# Nanobody mutations at the beta sliding clamp

The target is the beta sliding clamp of Gammaproteobacteria, the ring that holds DNA polymerase on DNA during replication. The sequence used may cover just one domain.

Target sequence: MMKFSISREALLRPLTLVAGVVERRQTLPVLSNVLIQVEGDQVSLTGTDLEVELIGRTVASQVDQAGAATVPARKLMDICKSLPDQSDIQLAVEEGRAVLRSGRSRFTLSTLPVAEFPNIEDADGS

Starting nanobody: QVQLVETGGGLVQPGGSLRLSCTASGFTISDRAMTWYRQAPGKQRELVAVIFHDGEDTNYTDSVRGRFTISRDNTKNMVYLQMNSLKPEDTAVYYCNVSGSSSWGQGTQVTVSS

Modelled complex:
């Protein structure tokens, strides 16, 4: 699946940007998640409420495996905010689960399938 | 104004137990992840335990997993840390905080010594 390392600040900046459209309670559970996509060393975070889509981009410090996943945005942001400044974060995603490691801390987050994340491009009738 | 008051620390023998309490004011904790940290002399503050907003998800640093339990009471705006099977390496000042805050309380001293 997806596995990469990134600094706390490099992850938190785009995450904070996209959190503005991620809603806490949804009839569509995946809208509480952020979509993370890793290609090369580029990391993209996408949040949406089906009317607005925000995309934040950043650079990983190391990519072990490219890919995509959706993770709970609020919990991911809370974890990042609770870690020391400039902490190194490793995020590894397997089916249904993401594991975040930083120093002696380890967190497990549920995931939802990337296929469930809405594609606003299909709604653009240009 | 965010304020956090930690209580319940003390001197305890190895293998003993303590229950720490954190009273939050200036905000409500019900929608927030709350975290216990500790800082031993000469060391950086480290994360000990997190309880997320839903109250069911918790996470612990590996050195305390299975021995410490974080909990919350949103009606009292309080967070707790039950510490069992205490070891000398648990000696530290313990702090609670809301995620992302730079506003810290005075902490409560826990000393584990025979």
């Amino acid at each position: 699946m997806m596995k990469f390392s990134i600094s706390r600040e490099a992850l938190l900046r785009p995450l904070t940007l996209v959190a503005g459209v991620v809603e806490r309670r949804q009839t569509l559970p995946v809208l509480s998640n952020v979509l993370i996509q890793v290609e090369g060393d580029q990391v993209s975070l996408t949040g949406t409420d089906l009317e607005v889509e925000l995309i934040g981009r950043t650079v990983a410090s190391q990519v072990d495996q490219a890919g995509a996943a959706t993770v709970p945005a609020r919990k991911l942001m809370d974890i990042c905010k609770s870690l020391p400044d400039q902490s190194d974060i490793q995020l590894a995603v397997e089916e249904g689960r993401a594991v975040l490691r930083s120093g002696r801390s380890r967190f497990t987050l549920s995931t939802l399938p990337v296929a469930e994340f809405p594609n606003i491009e299909d709604a653009d009738g240009s | 104004q965010v304020q956090l008051v930690e209580t319940g620390g003390g001197l305890v023998q190895p293998g003993g137990s303590l229950r720490l309490s954190c009273t939050a004011s200036g905000f409500t904790i019900s929608d927030r992840a709350m975290t216990w940290y500790r800082q031993a002399p000469g060391k950086q503050r480290e994360l000990v335990a997190v309880i997320f907003h839903d109250g069911e998800d918790t996470n612990y640093t590996d050195s305390v997993r299975g021995r410490f339990t974080i909990s919350r009471d949103n009606t009292k705006n309080m967070v707790y840390l039950q510490m069992n099977s205490l070891k000398p390496e648990d000696t530290a000042v313990y702090y609670c905080n809301v995620s992302g805050s730079s506003s810290w309380g005075q902490g409560t001293q826990v000393t584990v010594s025979s």

The target site comprises a helix (Lys75, Asp78, Ile79, Lys81, Ser82), a strand (Ser105, Arg106, Phe107) and loop residues Leu83, Pro84 and Arg104. Numbering is sequential along each chain and follows no antibody scheme.

Every structure and every effect on binding here is computed, not measured. Each trial mutates the reference, meaning the best nanobody so far.

## 1. p.Asp54Trp, p.Asp57Glu

Both CDR2 aspartates form salt bridges with target Lys75. Introducing these mutations is predicted to lower binding. Glu57 keeps its bridge, while Trp54 rests against target Arg74 and Lys75. Either the lost charge pair or the added bulk could be responsible.

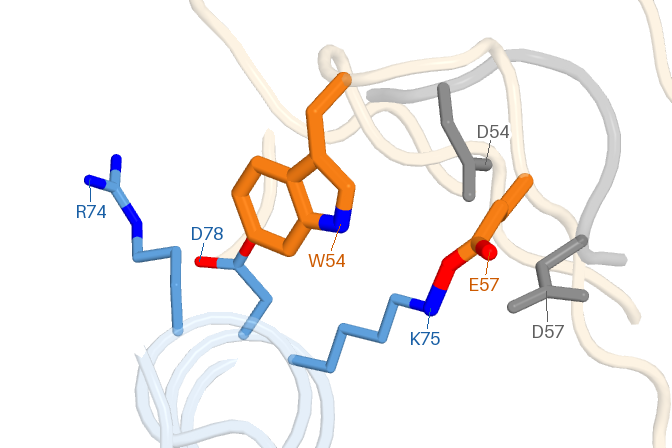
p.Asp54Trp and p.Asp57Glu near target Arg74, Lys75 and Asp78, with old side chains gray, new ones orange and target residues blue. In every panel, a dashed line is a polar contact in that particular model; some don't hold up in repeat predictions, and the text doesn't count them.

## 2. p.Asp31Thr, p.Asp54Glu

Asp31 in CDR1 pairs with target Arg24 and makes a backbone hydrogen bond to target Arg74. Asp54 pairs with target Lys75. Modelling places the variant above the reference, so both mutations carry forward.

Thr31 keeps the hydrogen bond, but both salt bridges go. Binder Asn59 gains a hydrogen bond to the backbone of target Arg106, and binder Ser99 shifts from target Asp78 to Lys81 and Ser82. Better seating may outweigh the lost charge pairs.

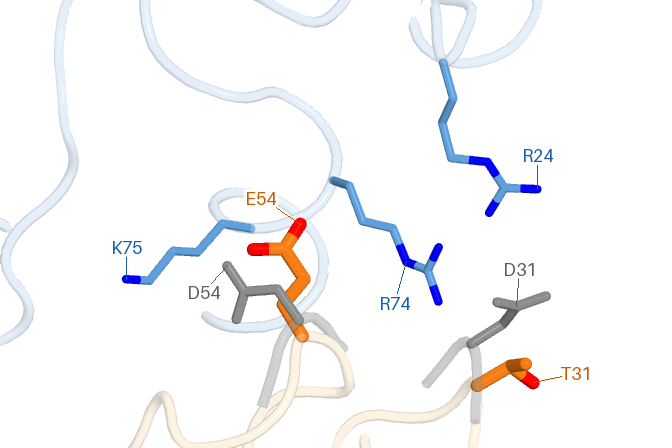
p.Asp31Thr and p.Asp54Glu near target Arg24, Arg74 and Lys75.

## 3. p.His53Gln, p.Asn59Gln

In CDR2, His53 contacts target Arg74, while Asn59 bonds to the backbone of target Arg106 and touches Phe107. The predicted effect is to reduce binding. Gln53 only grazes Arg74, Gln59 bonds to the backbone of target Thr108 instead, and binder Asp62 loses its backbone bond with target Arg104. The longer amide may fit the strand less well.

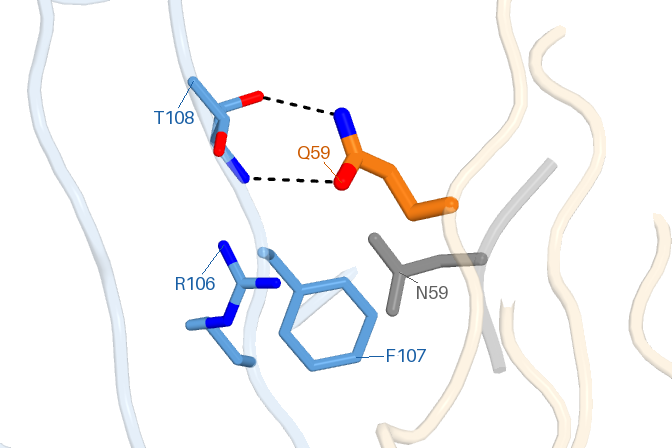
p.Asn59Gln beside target Arg106, Phe107 and Thr108.

## 4. p.Thr35Ile, p.Gly100Val

Thr35 in CDR1 brushes target Ser82, and Gly100 in CDR3 shares a backbone hydrogen bond with target Lys81. The variant is modelled as a severely compromised binder. Ile35 meets Ser82 and Val100 reaches target Leu83, but binder Thr31 and Ser99 lose contacts. The added bulk may displace the nanobody.

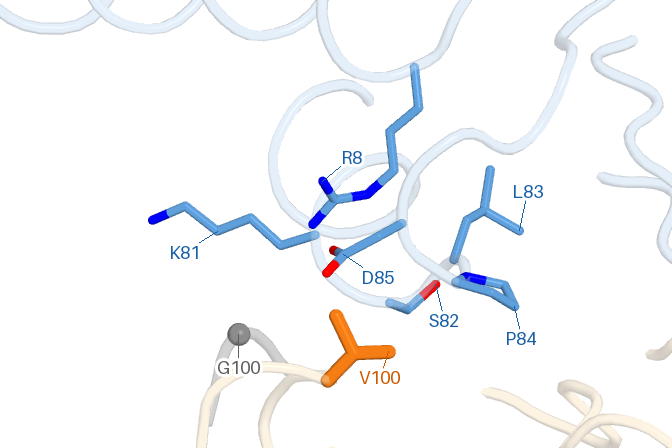
p.Gly100Val near target Lys81, Ser82 and Leu83, with the old binder laid onto the new pose.

## 5. p.Phe52Ile, p.Gly100Asn

Phe52 in CDR2 nestles among target Lys75, Asp78, Ile79 and Phe107, and Gly100 bonds to target Lys81. Introducing this pair is expected to lower binding sharply. No reliable docking emerges. Isoleucine may fail to fill the ring's place, although position 100 could also contribute.

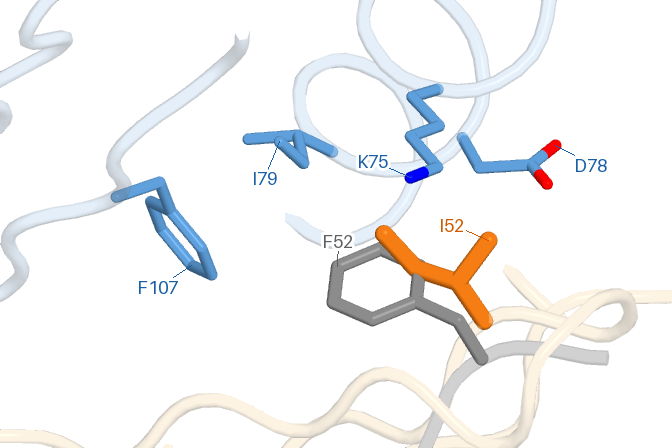
p.Phe52Ile among target Lys75, Asp78, Ile79 and Phe107.

## 6. p.Ala33Ile, p.Phe52Tyr

Ala33 in CDR1 touches target Asp78, which also borders binder Phe52. Prediction puts the variant far below the reference. Its position on the target is uncertain. Enlarging both residues may crowd the helix, and tyrosine brings a polar hydroxyl to a partly hydrophobic patch.

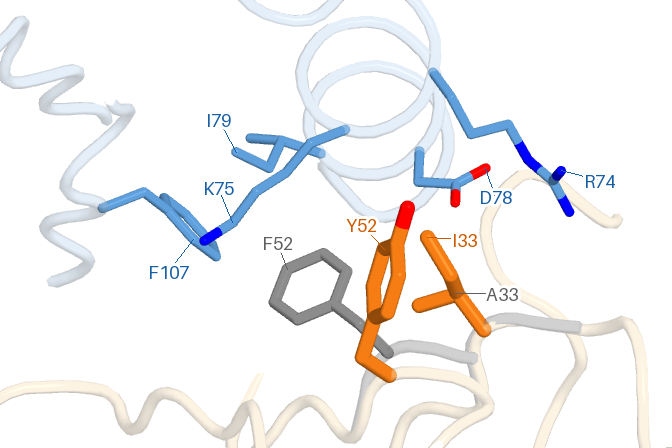
p.Phe52Tyr and p.Ala33Ile laid onto the earlier pose, near target Asp78, Ile79 and Phe107.

## 7. p.Phe52Trp, p.Ser99Ile

Phe52 spans the target's helix and strand, and Ser99 in CDR3 lies against target Lys81 and Ser82. The computed effect is a large reduction in binding. The model cannot place the nanobody reliably. Both replacements are bulkier, and either might obstruct a close approach.

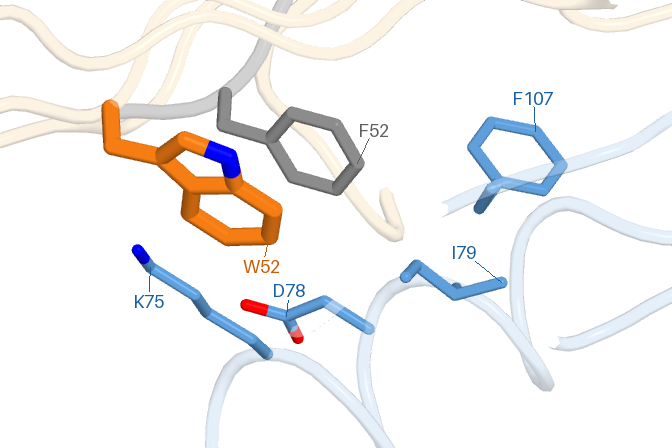
p.Phe52Trp among target Lys75, Asp78, Ile79 and Phe107.

## 8. p.Phe52Tyr, p.Ser99Gly, p.Gly100Asn

The original residues cover the target's Ile79–Phe107 patch and the helix end at Lys81 and Ser82. The variant is predicted to be a much poorer binder. With no dependable complex to inspect, the cause stays open, though Tyr52 and Asn100 have each appeared in an earlier steep decline.

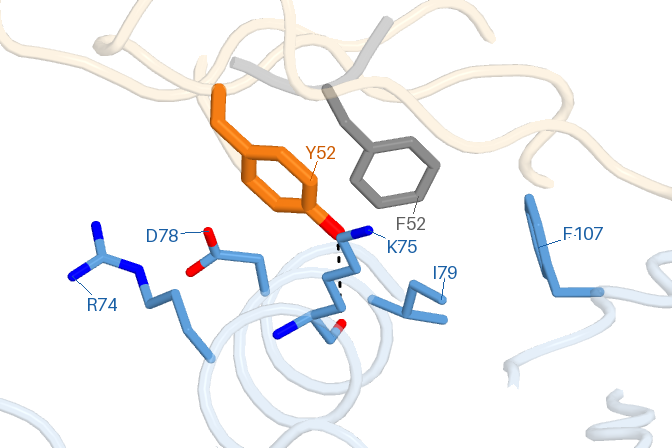
p.Phe52Tyr near target Lys75, Asp78, Ile79 and Phe107.

## 9. p.Thr31Gln, p.Asn59Trp, p.Ser99His

Thr31 bonds to target Arg74, Asn59 to the target strand, and Ser99 touches the helix end. Introducing all three mutations is predicted to lower binding greatly. The docking is unresolved. Every side chain grows, and tryptophan is unlikely to reproduce asparagine's hydrogen bond.

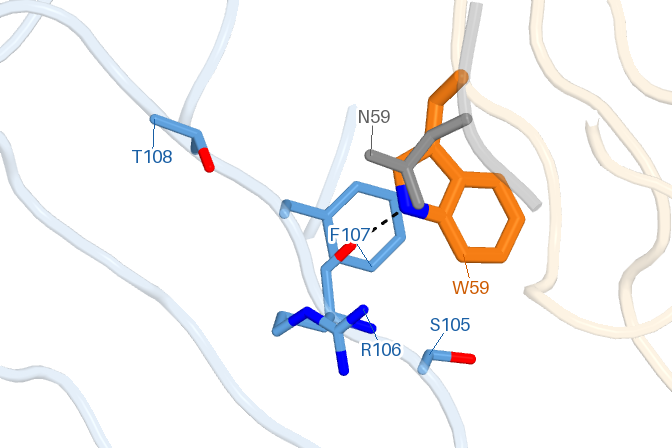
p.Asn59Trp beside target Ser105, Arg106, Phe107 and Thr108.

## 10. p.Thr31Val, p.Asp57Glu

Thr31 makes its backbone bond to target Arg74, and Asp57 pairs with target Lys75. The calculation places the variant below the reference. Both interactions survive, and binder Ser99 even gains a hydrogen bond to target Ser82. The contacts do not explain the decline.

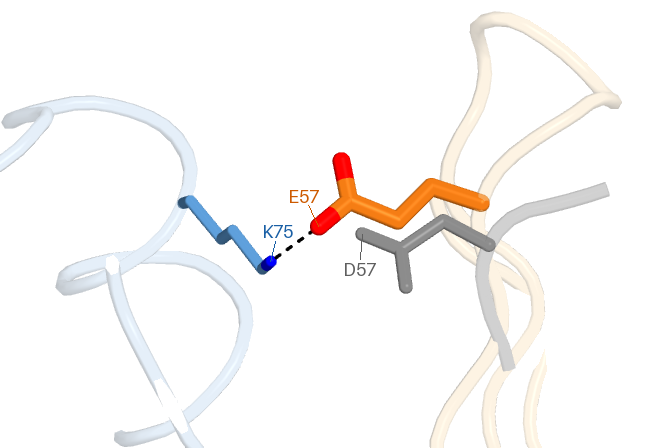
p.Asp57Glu beside target Lys75.

## 11. p.His53Tyr, p.Gly100Ala

His53 leans on target Arg74, and Gly100 bonds to the backbone of target Lys81. The modelled effect is to reduce binding substantially. Tyr53 adds a hydrogen bond to Arg74 and touches target Arg24, but Ala100 loses the Lys81 bond, and binder Thr31, Asp62 and Ser99 also lose contacts. Even a methyl group at position 100 may disturb the loop.

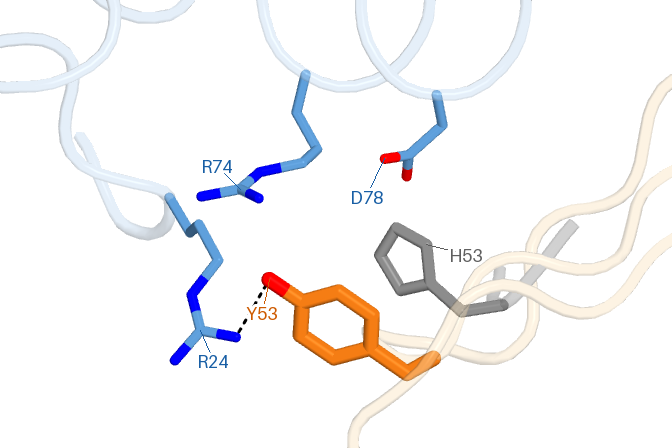
p.His53Tyr near target Arg24, Arg74 and Asp78.

## 12. p.Asp57Glu, p.Ser99Thr, p.Ser102Gly

Asp57 pairs with target Lys75, Ser99 touches target Lys81 and Ser82, and Ser102 in CDR3 has no stable partner. The variant is computed to be a far weaker binder. Glu57 keeps the bridge and Gly102 stays free, but Thr99 shifts to target Asp78, while binder Thr31 and His53 release target Arg74. A reshaped CDR3 may alter the seating.

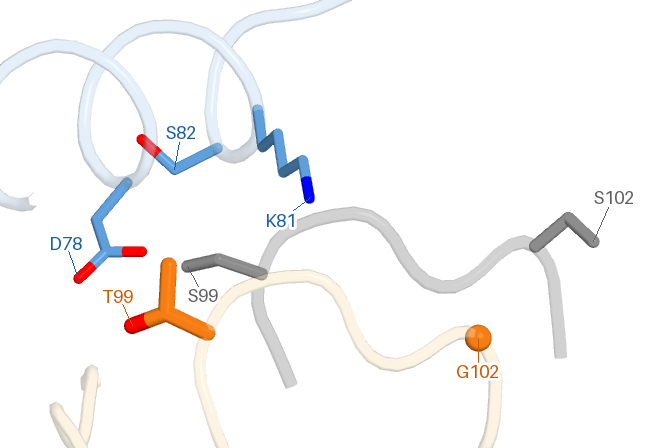
p.Ser99Thr and p.Ser102Gly with target Asp78, Lys81 and Ser82.

## 13. p.Phe52Thr, p.Ser99Arg

Phe52 covers target Ile79 and Phe107, and Ser99 adjoins target Lys81 and Ser82. Introducing these mutations is expected to lower binding steeply. No trustworthy arrangement results. Threonine offers little hydrophobic surface, and arginine would put a long, positive side chain near Lys81.

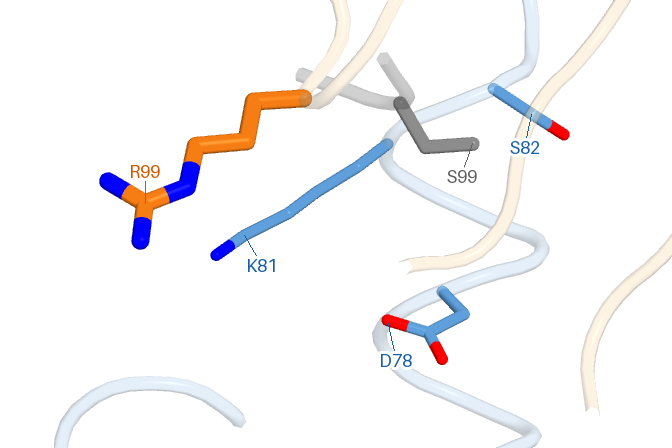
p.Ser99Arg laid onto the earlier pose, near target Asp78, Lys81 and Ser82.

## 14. p.Thr31Ser, p.Phe52Met, p.Asp57Ser

Thr31 bonds to target Arg74, Phe52 sits between helix and strand, and Asp57 pairs with target Lys75. Modelling ranks the variant far below the reference. Its placement is again uncertain. Methionine is hydrophobic but flexible, so the flat ring itself may matter, though the other mutations confound this reading.

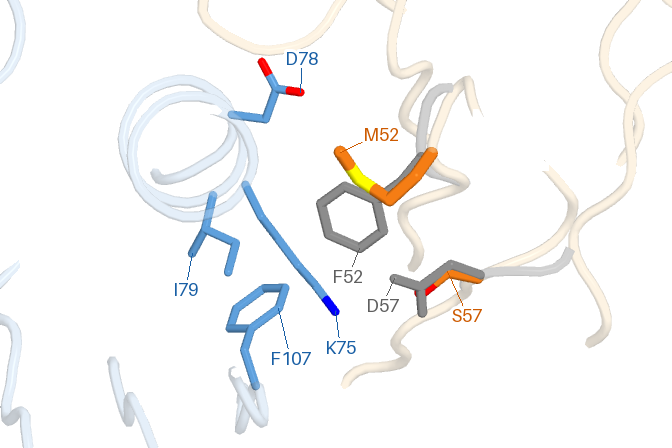
p.Phe52Met and p.Asp57Ser laid onto the earlier pose, among target Lys75, Asp78, Ile79 and Phe107.

## 15. p.Ala33Val, p.His53Phe, p.Ser99Asn

Ala33 touches target Asp78, His53 touches target Arg74, and Ser99 meets target Lys81 and Ser82. The predicted effect is to improve binding, and all three mutations enter the reference.

Val33 and Phe53 keep the same partners. Asn99 retains serine's contacts and adds hydrogen bonds to the backbone of target Asp78 and Ser82. Binder Leu47 reaches target Leu83, while binder Thr31 loses its bond. An amide suits exposed backbone at a helix end and plausibly helps, but no variant isolates it.

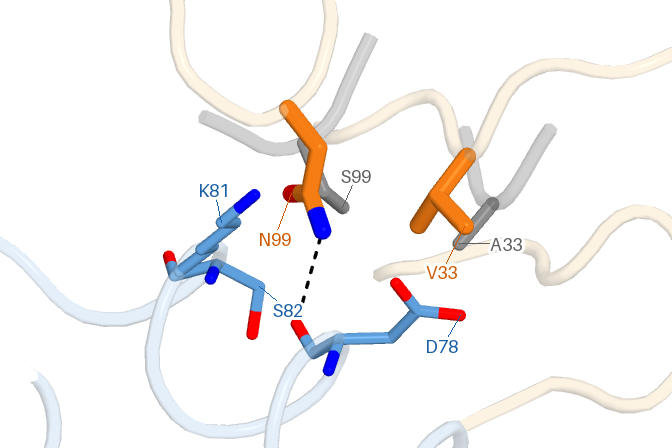
p.Ser99Asn and p.Ala33Val against target Asp78, Lys81 and Ser82.

## 16. p.Thr35Ala, p.Val50Ile

Thr35 skims target Ser82, and Val50 in CDR2 rests on target Phe107. The variant is modelled as a badly compromised binder. Ala35 loses touch, and Ile50 makes only glancing contact with Ser82 and Phe107. In the binder framework, Tyr37 loses its hold on Ser82 and Leu47 leaves target Leu83. The central packing seems sensitive to small changes in shape.

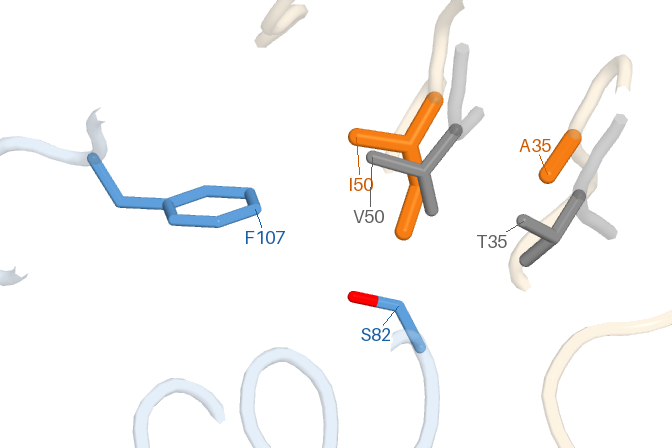
p.Val50Ile and p.Thr35Ala near target Ser82 and Phe107.

## 17. p.Asn99Ala, p.Gly100Leu

Asn99 bonds to the backbone of target Asp78 and Ser82, while Gly100 now lacks a steady partner. Introducing the pair is predicted to lower binding drastically. No credible docking remains. Alanine cannot make the amide's bonds, and leucine may restrict a loop conformation that needs glycine.

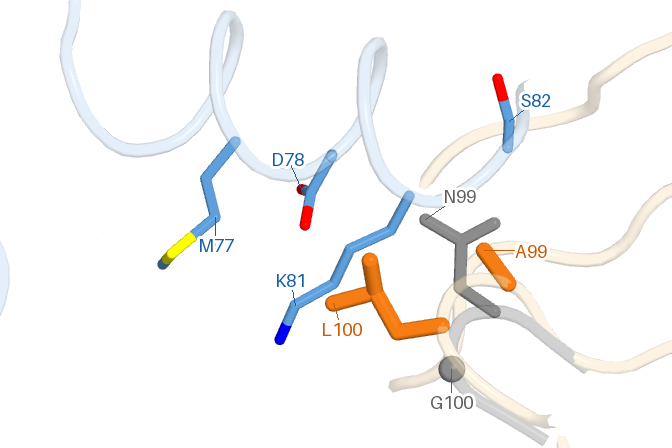
p.Asn99Ala and p.Gly100Leu laid onto the earlier pose, near target Asp78, Lys81 and Ser82.

## 18. p.Phe53Leu, p.Asp57Leu

Phe53 rests on target Arg74, and Asp57 pairs with target Lys75. Prediction places the variant above the reference, and both mutations are kept.

Leu53 makes no lasting contact, Leu57 only brushes Lys75, and binder Leu47 leaves target Leu83. Binder Glu56 takes over the Lys75 salt bridge, despite lying near the negative target Asp78. The gain may come from CDR2 rearranging, since the leucines themselves touch so little.

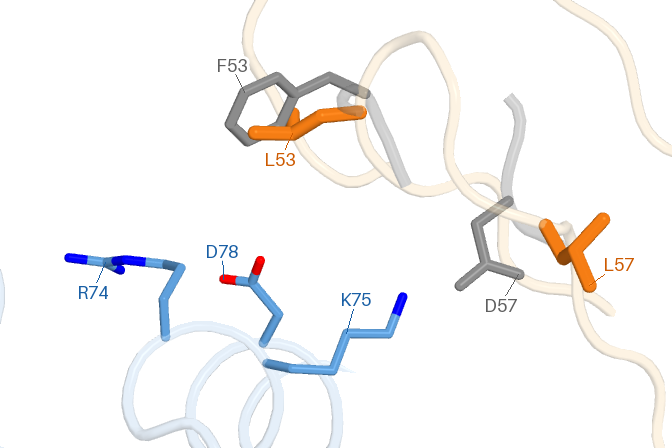
p.Asp57Leu and p.Phe53Leu near target Arg74, Lys75 and Asp78.

## 19. p.Phe52Ile, p.Asn99Leu

Phe52 contacts target Lys75, Asp78, Ile79 and Phe107, and Asn99 bonds to the helix backbone. The computed effect is a severe reduction in binding. The nanobody finds no well-defined position, plausibly because it loses both the aromatic ring and the amide.

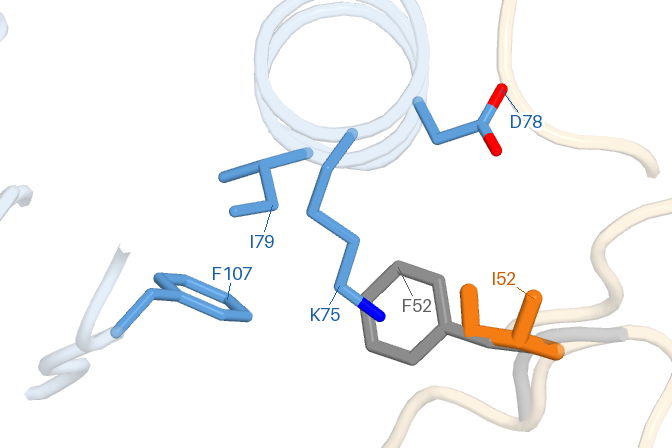
p.Phe52Ile laid onto the earlier pose, among target Lys75, Asp78, Ile79 and Phe107.

## The resulting design

The best design comes from trial 18 and carries p.Asp31Thr, p.Ala33Val, p.His53Leu, p.Asp54Glu, p.Asp57Leu and p.Ser99Asn. It is predicted to bind far better than the starting nanobody, with a confidently modelled interface.

Final sequence: QVQLVETGGGLVQPGGSLRLSCTASGFTISTRVMTWYRQAPGKQRELVAVIFLEGELTNYTDSVRGRFTISRDNTKNMVYLQMNSLKPEDTAVYYCNVNGSSSWGQGTQVTVSS

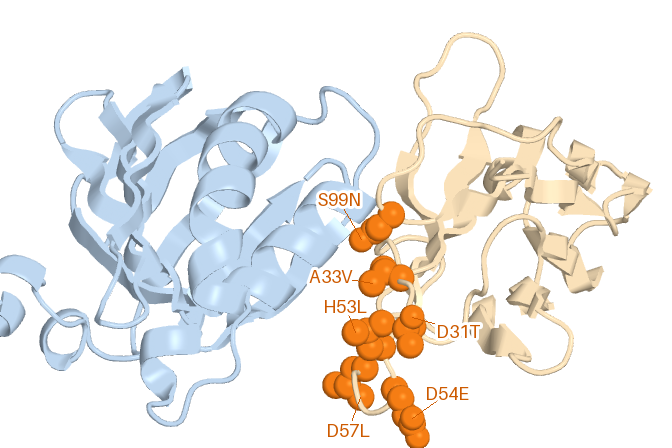
The whole final complex, with the target pale blue, the binder pale orange and side chains that differ from the start as orange spheres.

## What this target wants

The predictions favor phenylalanine at binder position 52, set among target Lys75, Asp78, Ile79 and Phe107. Every replacement accompanies a large decline, although none is tested alone. Beside it, compact valines at 33 and 50 meet target Asp78 and Phe107.

They also favor short amides that bond to target backbone: Asn99 at the helix end and Asn59 at the strand. The unmutated binder framework adds Tyr37 and Leu47 at target Ser82, Glu46 and Thr61 at target Arg104, and Asp62 at target Arg104 and Arg106. One acidic partner for target Lys75 appears sufficient, and Glu56 can supply it.

On these paired and triple mutations, the predictions argue against replacing binder Phe52 or Gly100, disturbing Thr35 and Val50, or enlarging positions 59 and 99 beyond asparagine. Extra contacts at the rim do not appear to compensate for unsettling the helix and strand interactions.